# Ranking variants of a minibinder against a bacterial monooxygenase

The target is a monooxygenase from Pseudomonadota, or possibly one domain of it: MAQLVSITLQDTNDGRMIADAIRQDNPGVETLSMPGALKLDRAGDLVIRASTVSEKLGREWDPQEIHMTMISMAGNLDEDDDYFALSWNR

The starting design is a 92-residue minibinder: SELGKYPAEEALEAVEEVLKEIKKDAERGPHYFLPGNIYYLLESLIAPGVSEEEKEEAFERLEEVLERDYGEYLVDEEELERRRRERRERRQ

Here is the predicted structure of the unmutated complex.
């Protein structure tokens, strides 16, 4: 039984584009819309790829920039130059 | 868009609802809340024309709520960067 990982983003233009990138790269992710915020949940793990986010934004995006949009996250963090990932599998 | 639609008290209530929803995940392990972006969320929901006194009261209340109910989860940008660096070093 897989636990959910979660990331909550501000509902800004950047936040919506990052959410789109997450949905593209992570089949089965569910989105909950709240006032000013988007919560994305996925069973097991989720990955945010810099290349996909950059494509959505139309500019270079570094995974470290996620903190400018992120309200909260739940999961074990794994970060590299090319991605930001959350998981419960160690 | 929900931005700019709320009196300050209602904007605060909406932020509290967001925090409550996120907190439901807290029992599942590592949780991180970024207070600077939470304050920005409150500011973004407040309607134009709300008095500065009313805004200030709402921000003071949010600070109290964060400290009282969410203090163990709060992480600022420097703390998050430090944790990222430590994880990278462990993987080497």
């Amino acid at each position: 039984m897989a636990q959910l990982v979660s990331i909550t983003l501000q509902d800004t233009n950047d936040g919506r584009m990052i959410a789109d990138a997450i949905r593209q790269d992570n089949p089965g992710v569910e989105t909950l819309s709240m006032p000013g915020a988007l919560k994305l949940d996925r069973a097991g793990d989720l990955v945010i790829r810099a290349s996909t986010v950059s494509e959505k934004l139309g500019r270079e995006w570094d995974p470290q920039e996620i903190h400018m949009t992120m309200i909260s996250m739940a999961g074990n963090l794994d970060e590299d130059d090319d991605y930001f990932a959350l998981s419960w599998n160690r | 868009s929900e931005l700019g639609k709320y009196p300050a008290e209602e904007a605060l209530e909406a932020v509290e609802e967001v925090l409550k929803e996120i907190k439901k995940d807290a029992e599942r392990g590592p949780h991180y809340f970024l207070p600077g972006n939470i304050y920005y969320l409150l500011e973004s929901l407040i309607a134009p024309g709300v008095s500065e006194e009313e805004k200030e009261e709402a921000f003071e209340r949010l600070e109290e709520v964060l400290e009282r109910d969410y203090g163990e989860y709060l992480v600022d940008e420097e703390e998050l960067e430090r944790r990222r660096r430590e994880r990278r070093e462990r993987r080497q």

At the site, a short binder strand and the preceding loop form backbone hydrogen bonds with target Ile71, Met73 and Gly75. The binder's first two helices cover a patch around target Thr8, Gln10, Met34 and Pro35, while its fourth helix runs past target His67 toward the acidic Asp78 and Glu79.

All structures and effects of edits described here are computed, not measured. Each mutant is made from the incumbent, the best design so far, and compared with it.

## E81S

Does E81S improve predicted recognition of the target?

No; predicted recognition is unaffected, and the incumbent stays. Glu81, in the binder's fourth helix, only grazes target Gln64, and serine makes no lasting contact, so there seems to be little to lose. Next door, binder Leu80 settles against target Met73.

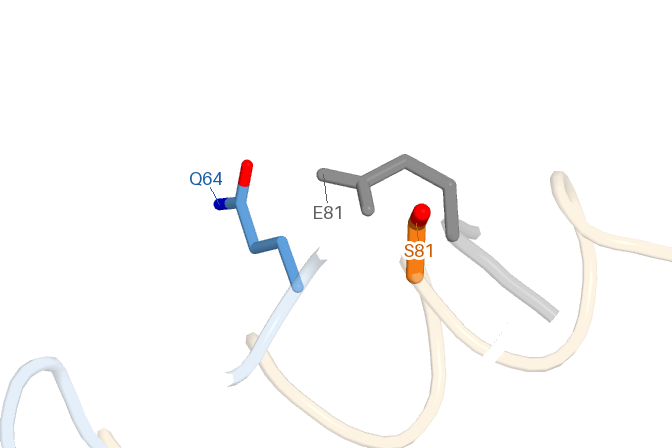
E81S beside target Gln64, with the old side chain in gray, the new one in orange and the target in blue. Here and below, any dashes link polar atoms that lie close in one sampled model; the discussion ignores those that don't recur across predictions.

## N37A and E77D

In your opinion, do N37A and E77D together push affinity up or down?

Neither direction, the prediction suggests, so neither edit is kept. Asn37, in the binder's second helix, hydrogen-bonds to target Gln10 and the backbone of target His67 and Met70; alanine simply rests on target Ile71. In the fourth helix, shortening binder Glu77 to aspartate removes its contact with target His67. These contacts appear dispensable here.

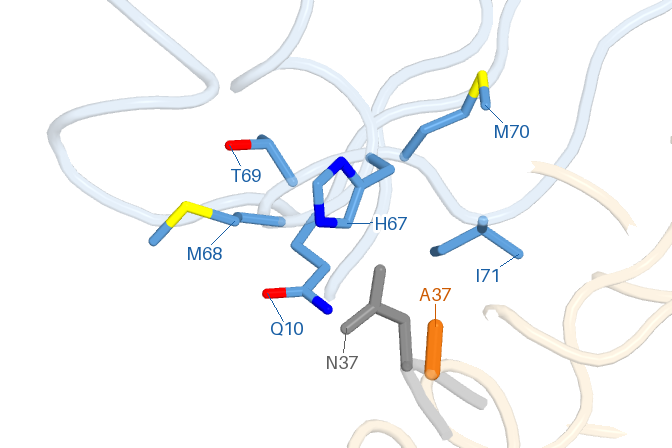
N37A among target Gln10, His67, Met70 and Ile71.

## L80F

If L80F were made, would you call the result a stronger or weaker binder?

Stronger, as modelled, and this mutant becomes the incumbent. Leu80, in the binder's fourth helix, hardly reaches target His67, Met70 and Met73, whereas phenylalanine lies against all three. Flexible methionine side chains fit well around aromatic rings, so the larger residue probably fills space that leucine leaves open. Elsewhere, binder Ile22 and Tyr32 give up contacts with target Ser72.

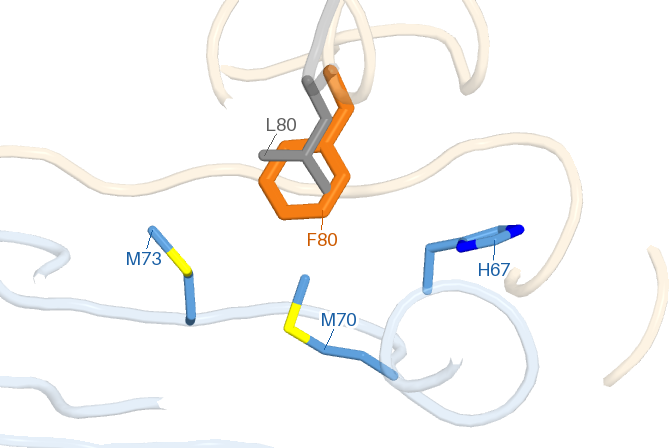
L80F with target His67, Met70 and Met73.

## E2N

Briefly, what is the expected effect of E2N on binding?

It is expected to have no effect, and the incumbent stands. Binder Glu2 sits in a loop at the start of the chain and just brushes target Gly36. Asparagine drops the charge and finds no steady partner, consistent with a peripheral position.

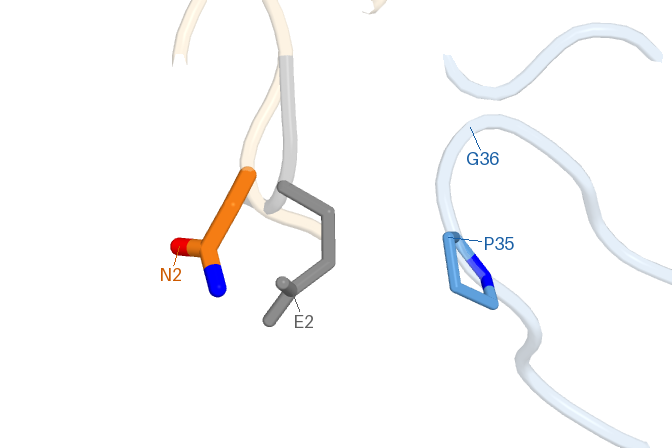
E2N near target Pro35 and Gly36.

## H31F

Does H31F give this binder better affinity than the incumbent has?

Yes, better predicted affinity, and the edit is carried forward. At this position in the binder's strand, both histidine and phenylalanine lie on target Ala74. A nonpolar ring may suit that methyl group better than a polar imidazole does. The contacts alone do not explain the gain, since the ring adds no partner and the first helix loses some packing.

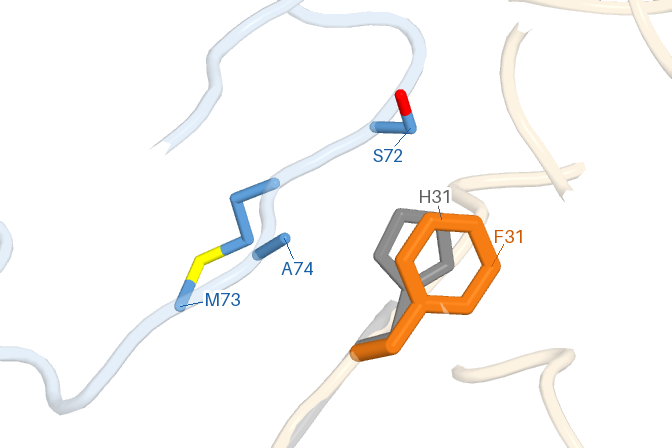
H31F alongside target Ser72, Met73 and Ala74.

## F80P

Does the F80P mutant show enhanced affinity over the incumbent?

No, computed affinity is diminished, so binder Phe80 stays. Its ring nestles among target His67, Met70, Met73 and Phe84, and proline keeps none of these contacts. Lacking a backbone amide hydrogen, proline may also disturb the fourth helix. Binder Asn37 loses its hydrogen bond to target Gln10 as well.

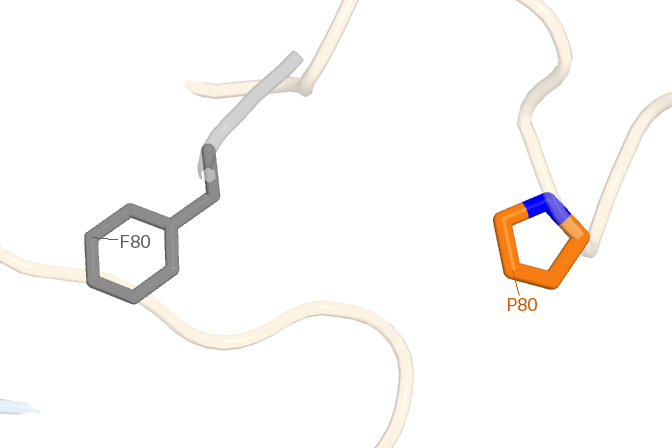
F80P, with the old binder laid onto the new pose and no target residue close enough to draw.

## V18Y

Does V18Y confer improved recognition of the target?

No, predicted recognition worsens sharply, and the edit is dropped. Val18, in the binder's first helix, rests on target Met34. Tyrosine also reaches target Thr8 and Ile71, but binder Glu21 loses target Met34 and binder Ile22 loses target Thr8. The bulky ring plausibly wins its contacts by displacing neighbors that already fit.

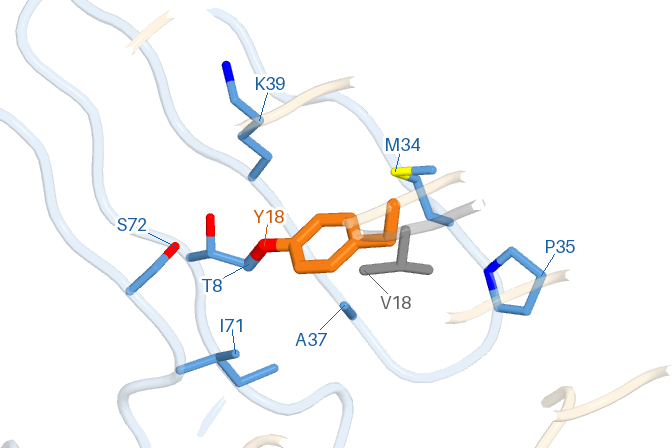
V18Y amid target Thr8, Met34, Ala37 and Ile71.

## Y32I

Would you say Y32I pushes the binder's affinity up or down?

Up, by prediction, making this mutant the incumbent. Both residues, in the binder's strand, pair with the backbone of target Met73 and pack against that residue. Isoleucine is branched close to the backbone and favors strands, so it may steady the pairing while keeping a hydrophobic surface. Binder Ile22 also gains contact with target Met34, and binder Asp25 with target Ala74.

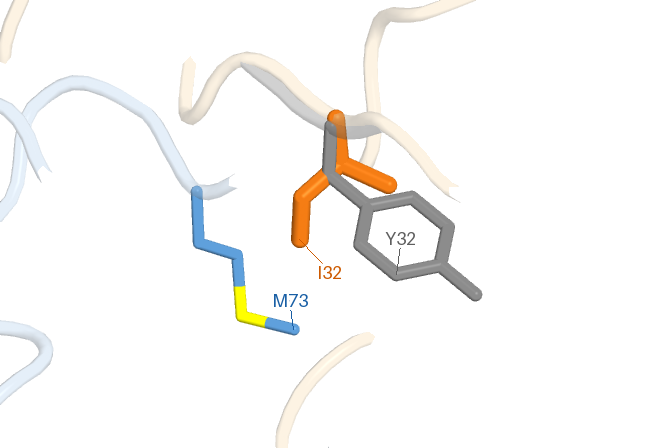
Y32I next to target Met73.

## N37A

With N37A alone, would you call the binder stronger or weaker?

Neither; modelled binding is comparable to before, and asparagine is retained. Binder Ala37 again gives up the hydrogen bonds to target Gln10, His67 and Met70 while still touching target Ile71. Polar groups must shed water to enter an interface, and these bonds may only just repay that cost.

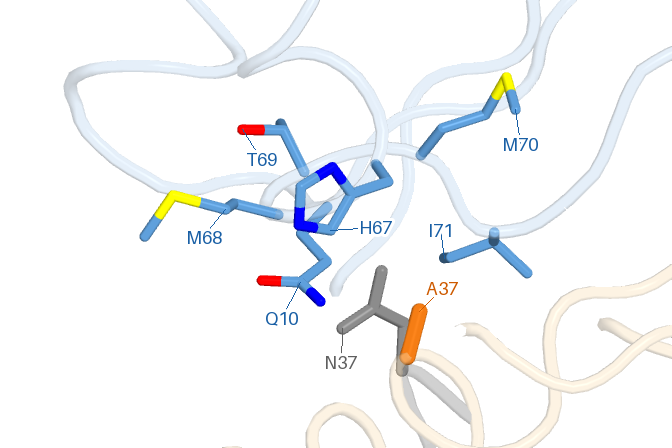
N37A with target Gln10 and the stretch from His67 to Ile71.

## L34Y and R84M

Could you give me a short answer on how L34Y with R84M should affect binding?

The pair is expected to diminish binding greatly and is discarded. In the binder's strand, Tyr34 keeps leucine's packing on target His67 and Met70 and its backbone bond to target Ile71, adding a hydrogen bond to that histidine. In the fourth helix, binder Arg84 forms a salt bridge with target Glu79 and hydrogen-bonds to the backbone of target Pro63 and Gln64; methionine merely skims the glutamate. Lost polar anchoring, crowding by tyrosine, or both could be responsible.

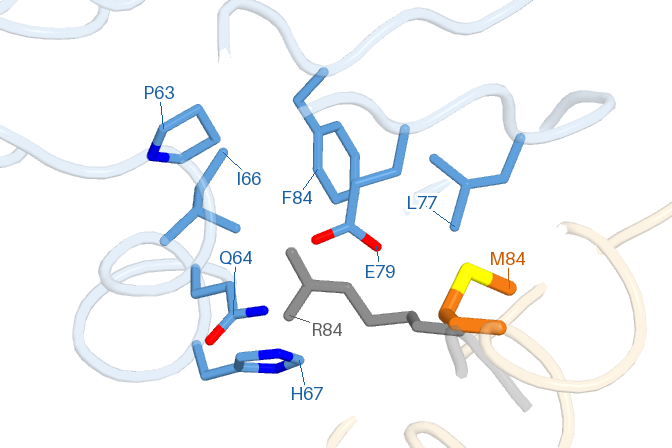
R84M among target Pro63, Gln64, His67 and Glu79.

## I38M

Does I38M give better affinity for the target than the incumbent has?

No, far poorer predicted affinity, so isoleucine remains. Ile38, in the binder's second helix, is only in glancing contact with target Ile71, while methionine presses against it. Meanwhile binder Ile22 loses target Met34 and binder Arg28 loses target Trp88. The longer, unbranched chain may alter how the binder's helices sit, though the contacts do not clearly explain so large a drop.

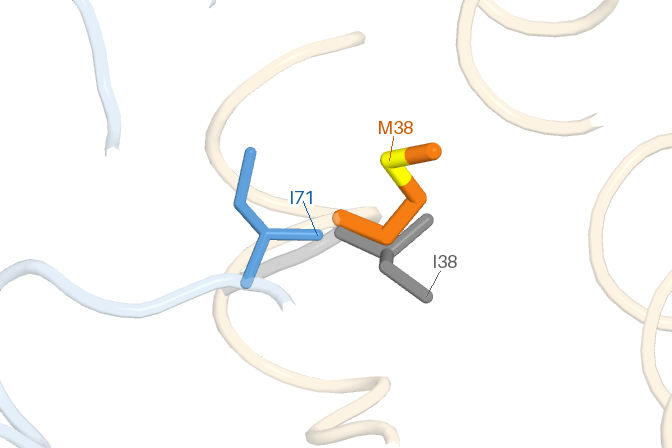
I38M beside target Ile71.

## I32E

Is affinity enhanced over the incumbent in the I32E mutant?

No, it is predicted to be much diminished, and binder Ile32 stays. Glutamate preserves both the backbone bond and the packing with target Met73, but it puts a charge against a nonpolar side chain and is less suited to a strand. Either could explain why tyrosine and isoleucine fare better. Binder Arg84 and Arg87 also lose hydrogen bonds to the target backbone.

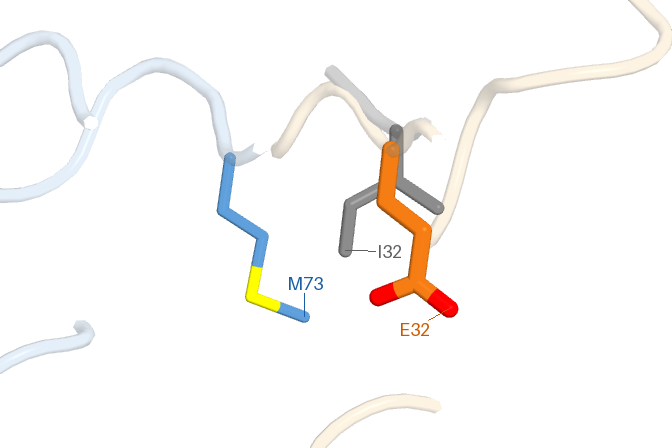
I32E against target Met73.

## P30E

Does P30E help the binder recognize the target?

No; computed recognition is unaffected, and the incumbent is unchanged. In the loop before the binder's strand, proline and glutamate both make a backbone hydrogen bond with target Gly75 and lie against target Gly75 and Trp88. A bond made through the main chain can survive a side-chain swap, which may account for the tolerance.

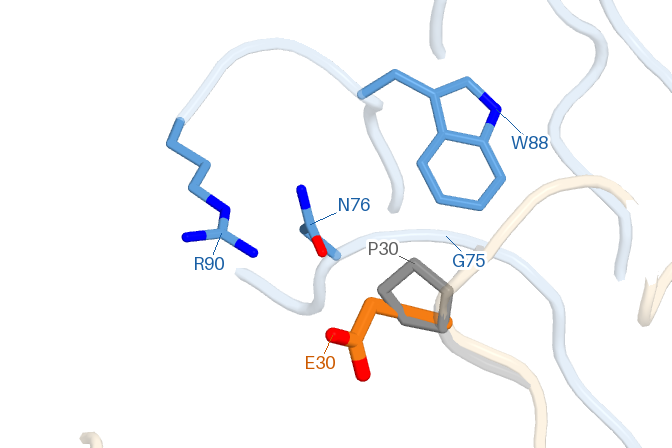
P30E near target Gly75, Asn76, Trp88 and Arg90.

## R88D

What is your view: does R88D move affinity up or down?

Down, as computed, and the edit is not kept. Arg88, in the binder's fourth helix, forms salt bridges with target Asp80 and Asp81. The short aspartate loses them and only brushes target Glu79. Its negative charge is probably unwelcome beside this run of acids.

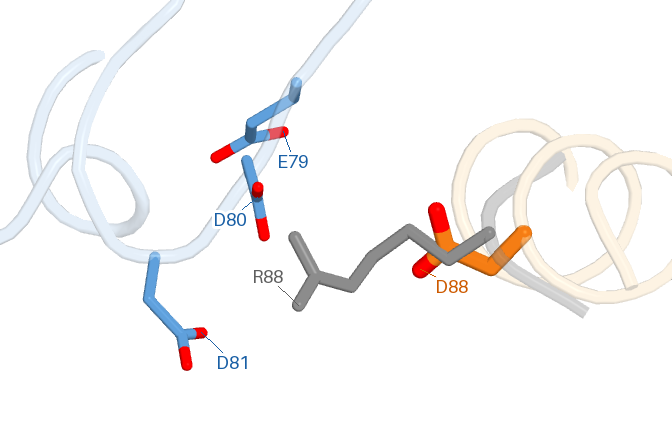
R88D with target Glu79, Asp80 and Asp81.

## E81R

If E81R were made, would the binder be stronger or weaker?

Much weaker, the prediction says, so glutamate stays. In the incumbent, binder Glu81 hydrogen-bonds to target His67, which arginine scarcely reaches. Because serine is tolerated here in the starting design, the lost bond is unlikely to be the whole story. Arginine's bulk or charge may disturb nearby binder Arg84, which loses its packing against target Glu79.

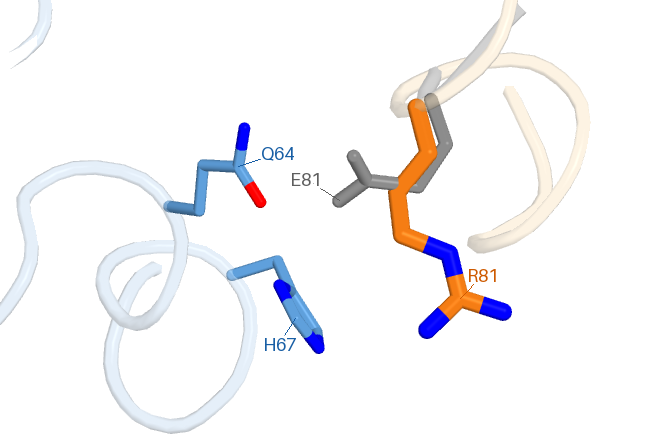
E81R near target Gln64 and His67.

## E21W

For my report, what effect is E21W expected to have on binding?

Essentially none is expected, and the incumbent holds. Glu21, in the binder's first helix, lies across target Leu32 and Met34, and tryptophan covers the same pair. A large ring might seem suited to these nonpolar partners, but it reaches nothing new, perhaps because the position is partly exposed.

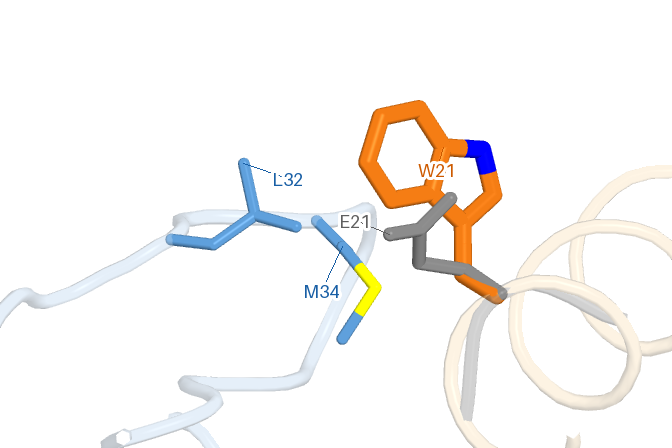
E21W beside target Leu32 and Met34.

## N37F

Does N37F give this binder better affinity than the incumbent's?

No, far poorer modelled affinity, and the mutant is set aside. Binder Phe37 touches target Gln10 and Ile71 but makes none of asparagine's hydrogen bonds. Alanine forgoes those bonds without penalty, so bulk is the likelier cause. In keeping with crowding, binder Phe33 loses target Ser72 and binder Tyr40 loses target Gln10.

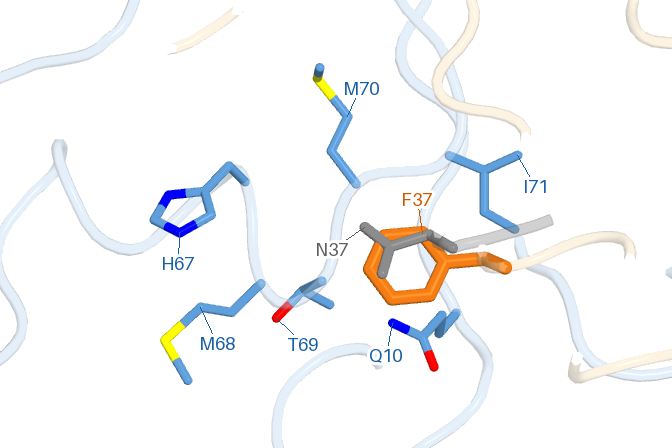
N37F amid target Gln10, His67, Met70 and Ile71.

## R91E

Does the R91E mutant show enhanced affinity over the incumbent?

No, predicted affinity is comparable, and arginine is kept. Binder Arg91 forms a salt bridge with target Asp78 and hydrogen-bonds to the backbone of target Glu79. Glutamate loses both and brings a like charge near the aspartate. The tip of the fourth helix may be mobile and solvated enough to absorb this.

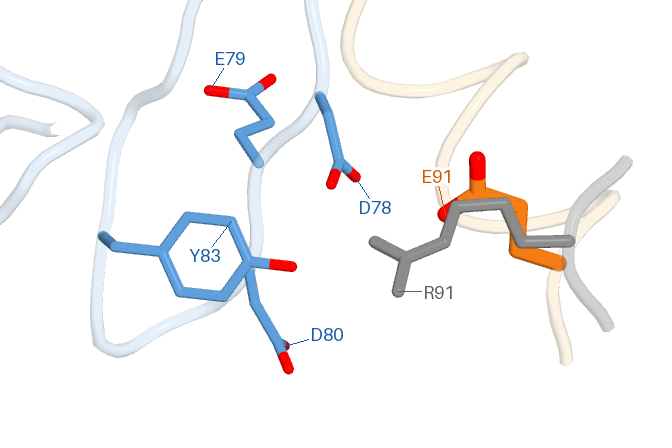
R91E with target Asp78, Glu79, Asp80 and Tyr83.

## E2N and F33I

Do E2N and F33I together confer improved recognition of the target?

Yes, predicted recognition improves, and both edits are kept. Binder residue 2 rests on target Pro35 before and after. In the binder's strand, Phe33 lies against target Ser72, whereas isoleucine only grazes target Ile71 and Ser72. Since E2N alone is neutral in an earlier incumbent, F33I is the likelier contributor. Its lighter contacts do not explain the gain, though isoleucine's preference for strands might.

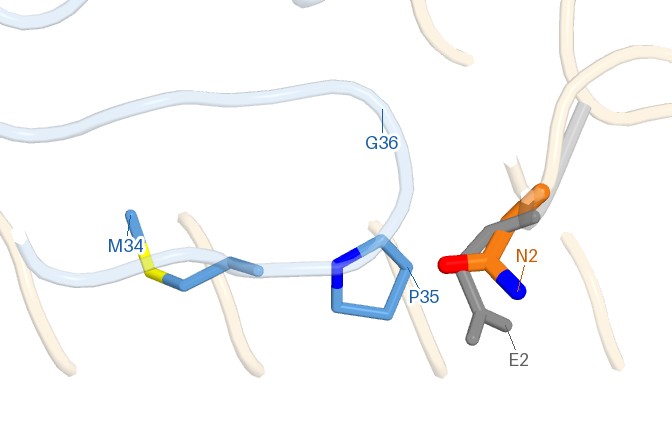
E2N beside target Met34, Pro35 and Gly36.

## What this target wants from a binder

The best design carries E2N, H31F, Y32I, F33I and L80F, and ranks far above the start, with a confidently predicted interface.

Its sequence is: SNLGKYPAEEALEAVEEVLKEIKKDAERGPFIILPGNIYYLLESLIAPGVSEEEKEEAFERLEEVLERDYGEYLVDEEEFERRRRERRERRQ

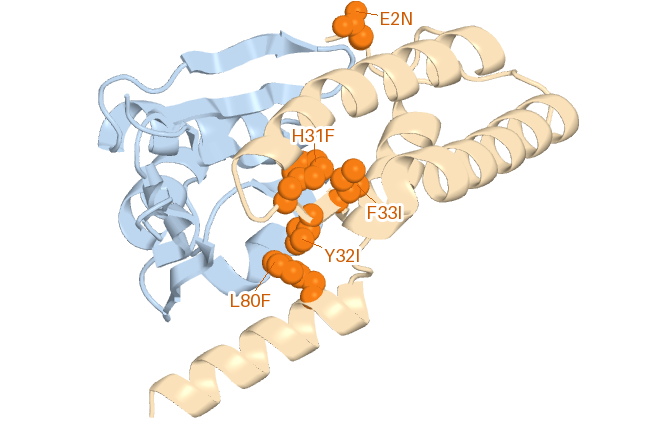
The whole final complex, with the target pale blue, the binder pale orange and side chains that differ from the start as orange spheres.

The predictions favor a binder whose residues 30, 32 and 34 pair with the backbone of target Gly75, Met73 and Ile71. Nonpolar side chains suit this strand, with binder Phe31, Ile32, Ile33 and Leu34 the best combination seen; glutamate is tolerated at position 30 but costly at 32. Alongside it, they favor a phenylalanine at binder position 80 to cover target His67, Met70 and Met73, and disfavor proline there.

Facing the target's acidic stretch, the predictions prefer arginine to aspartate at binder position 88. They may favor binder Arg84 too, although it is only ever replaced together with Leu34. Positive charge does not help everywhere along this helix: arginine is strongly disfavored at position 81, and reversing the charge at 91 matters little.

In the binder's first two helices, the predictions favor modest side chains: valine at 18, asparagine or alanine at 37, and isoleucine at 38. Tyrosine, phenylalanine and methionine, respectively, fare much worse even when they add contacts, while positions 2 and 21 accept the changes tried. Extra bulk appears to pay only where the target leaves room for it.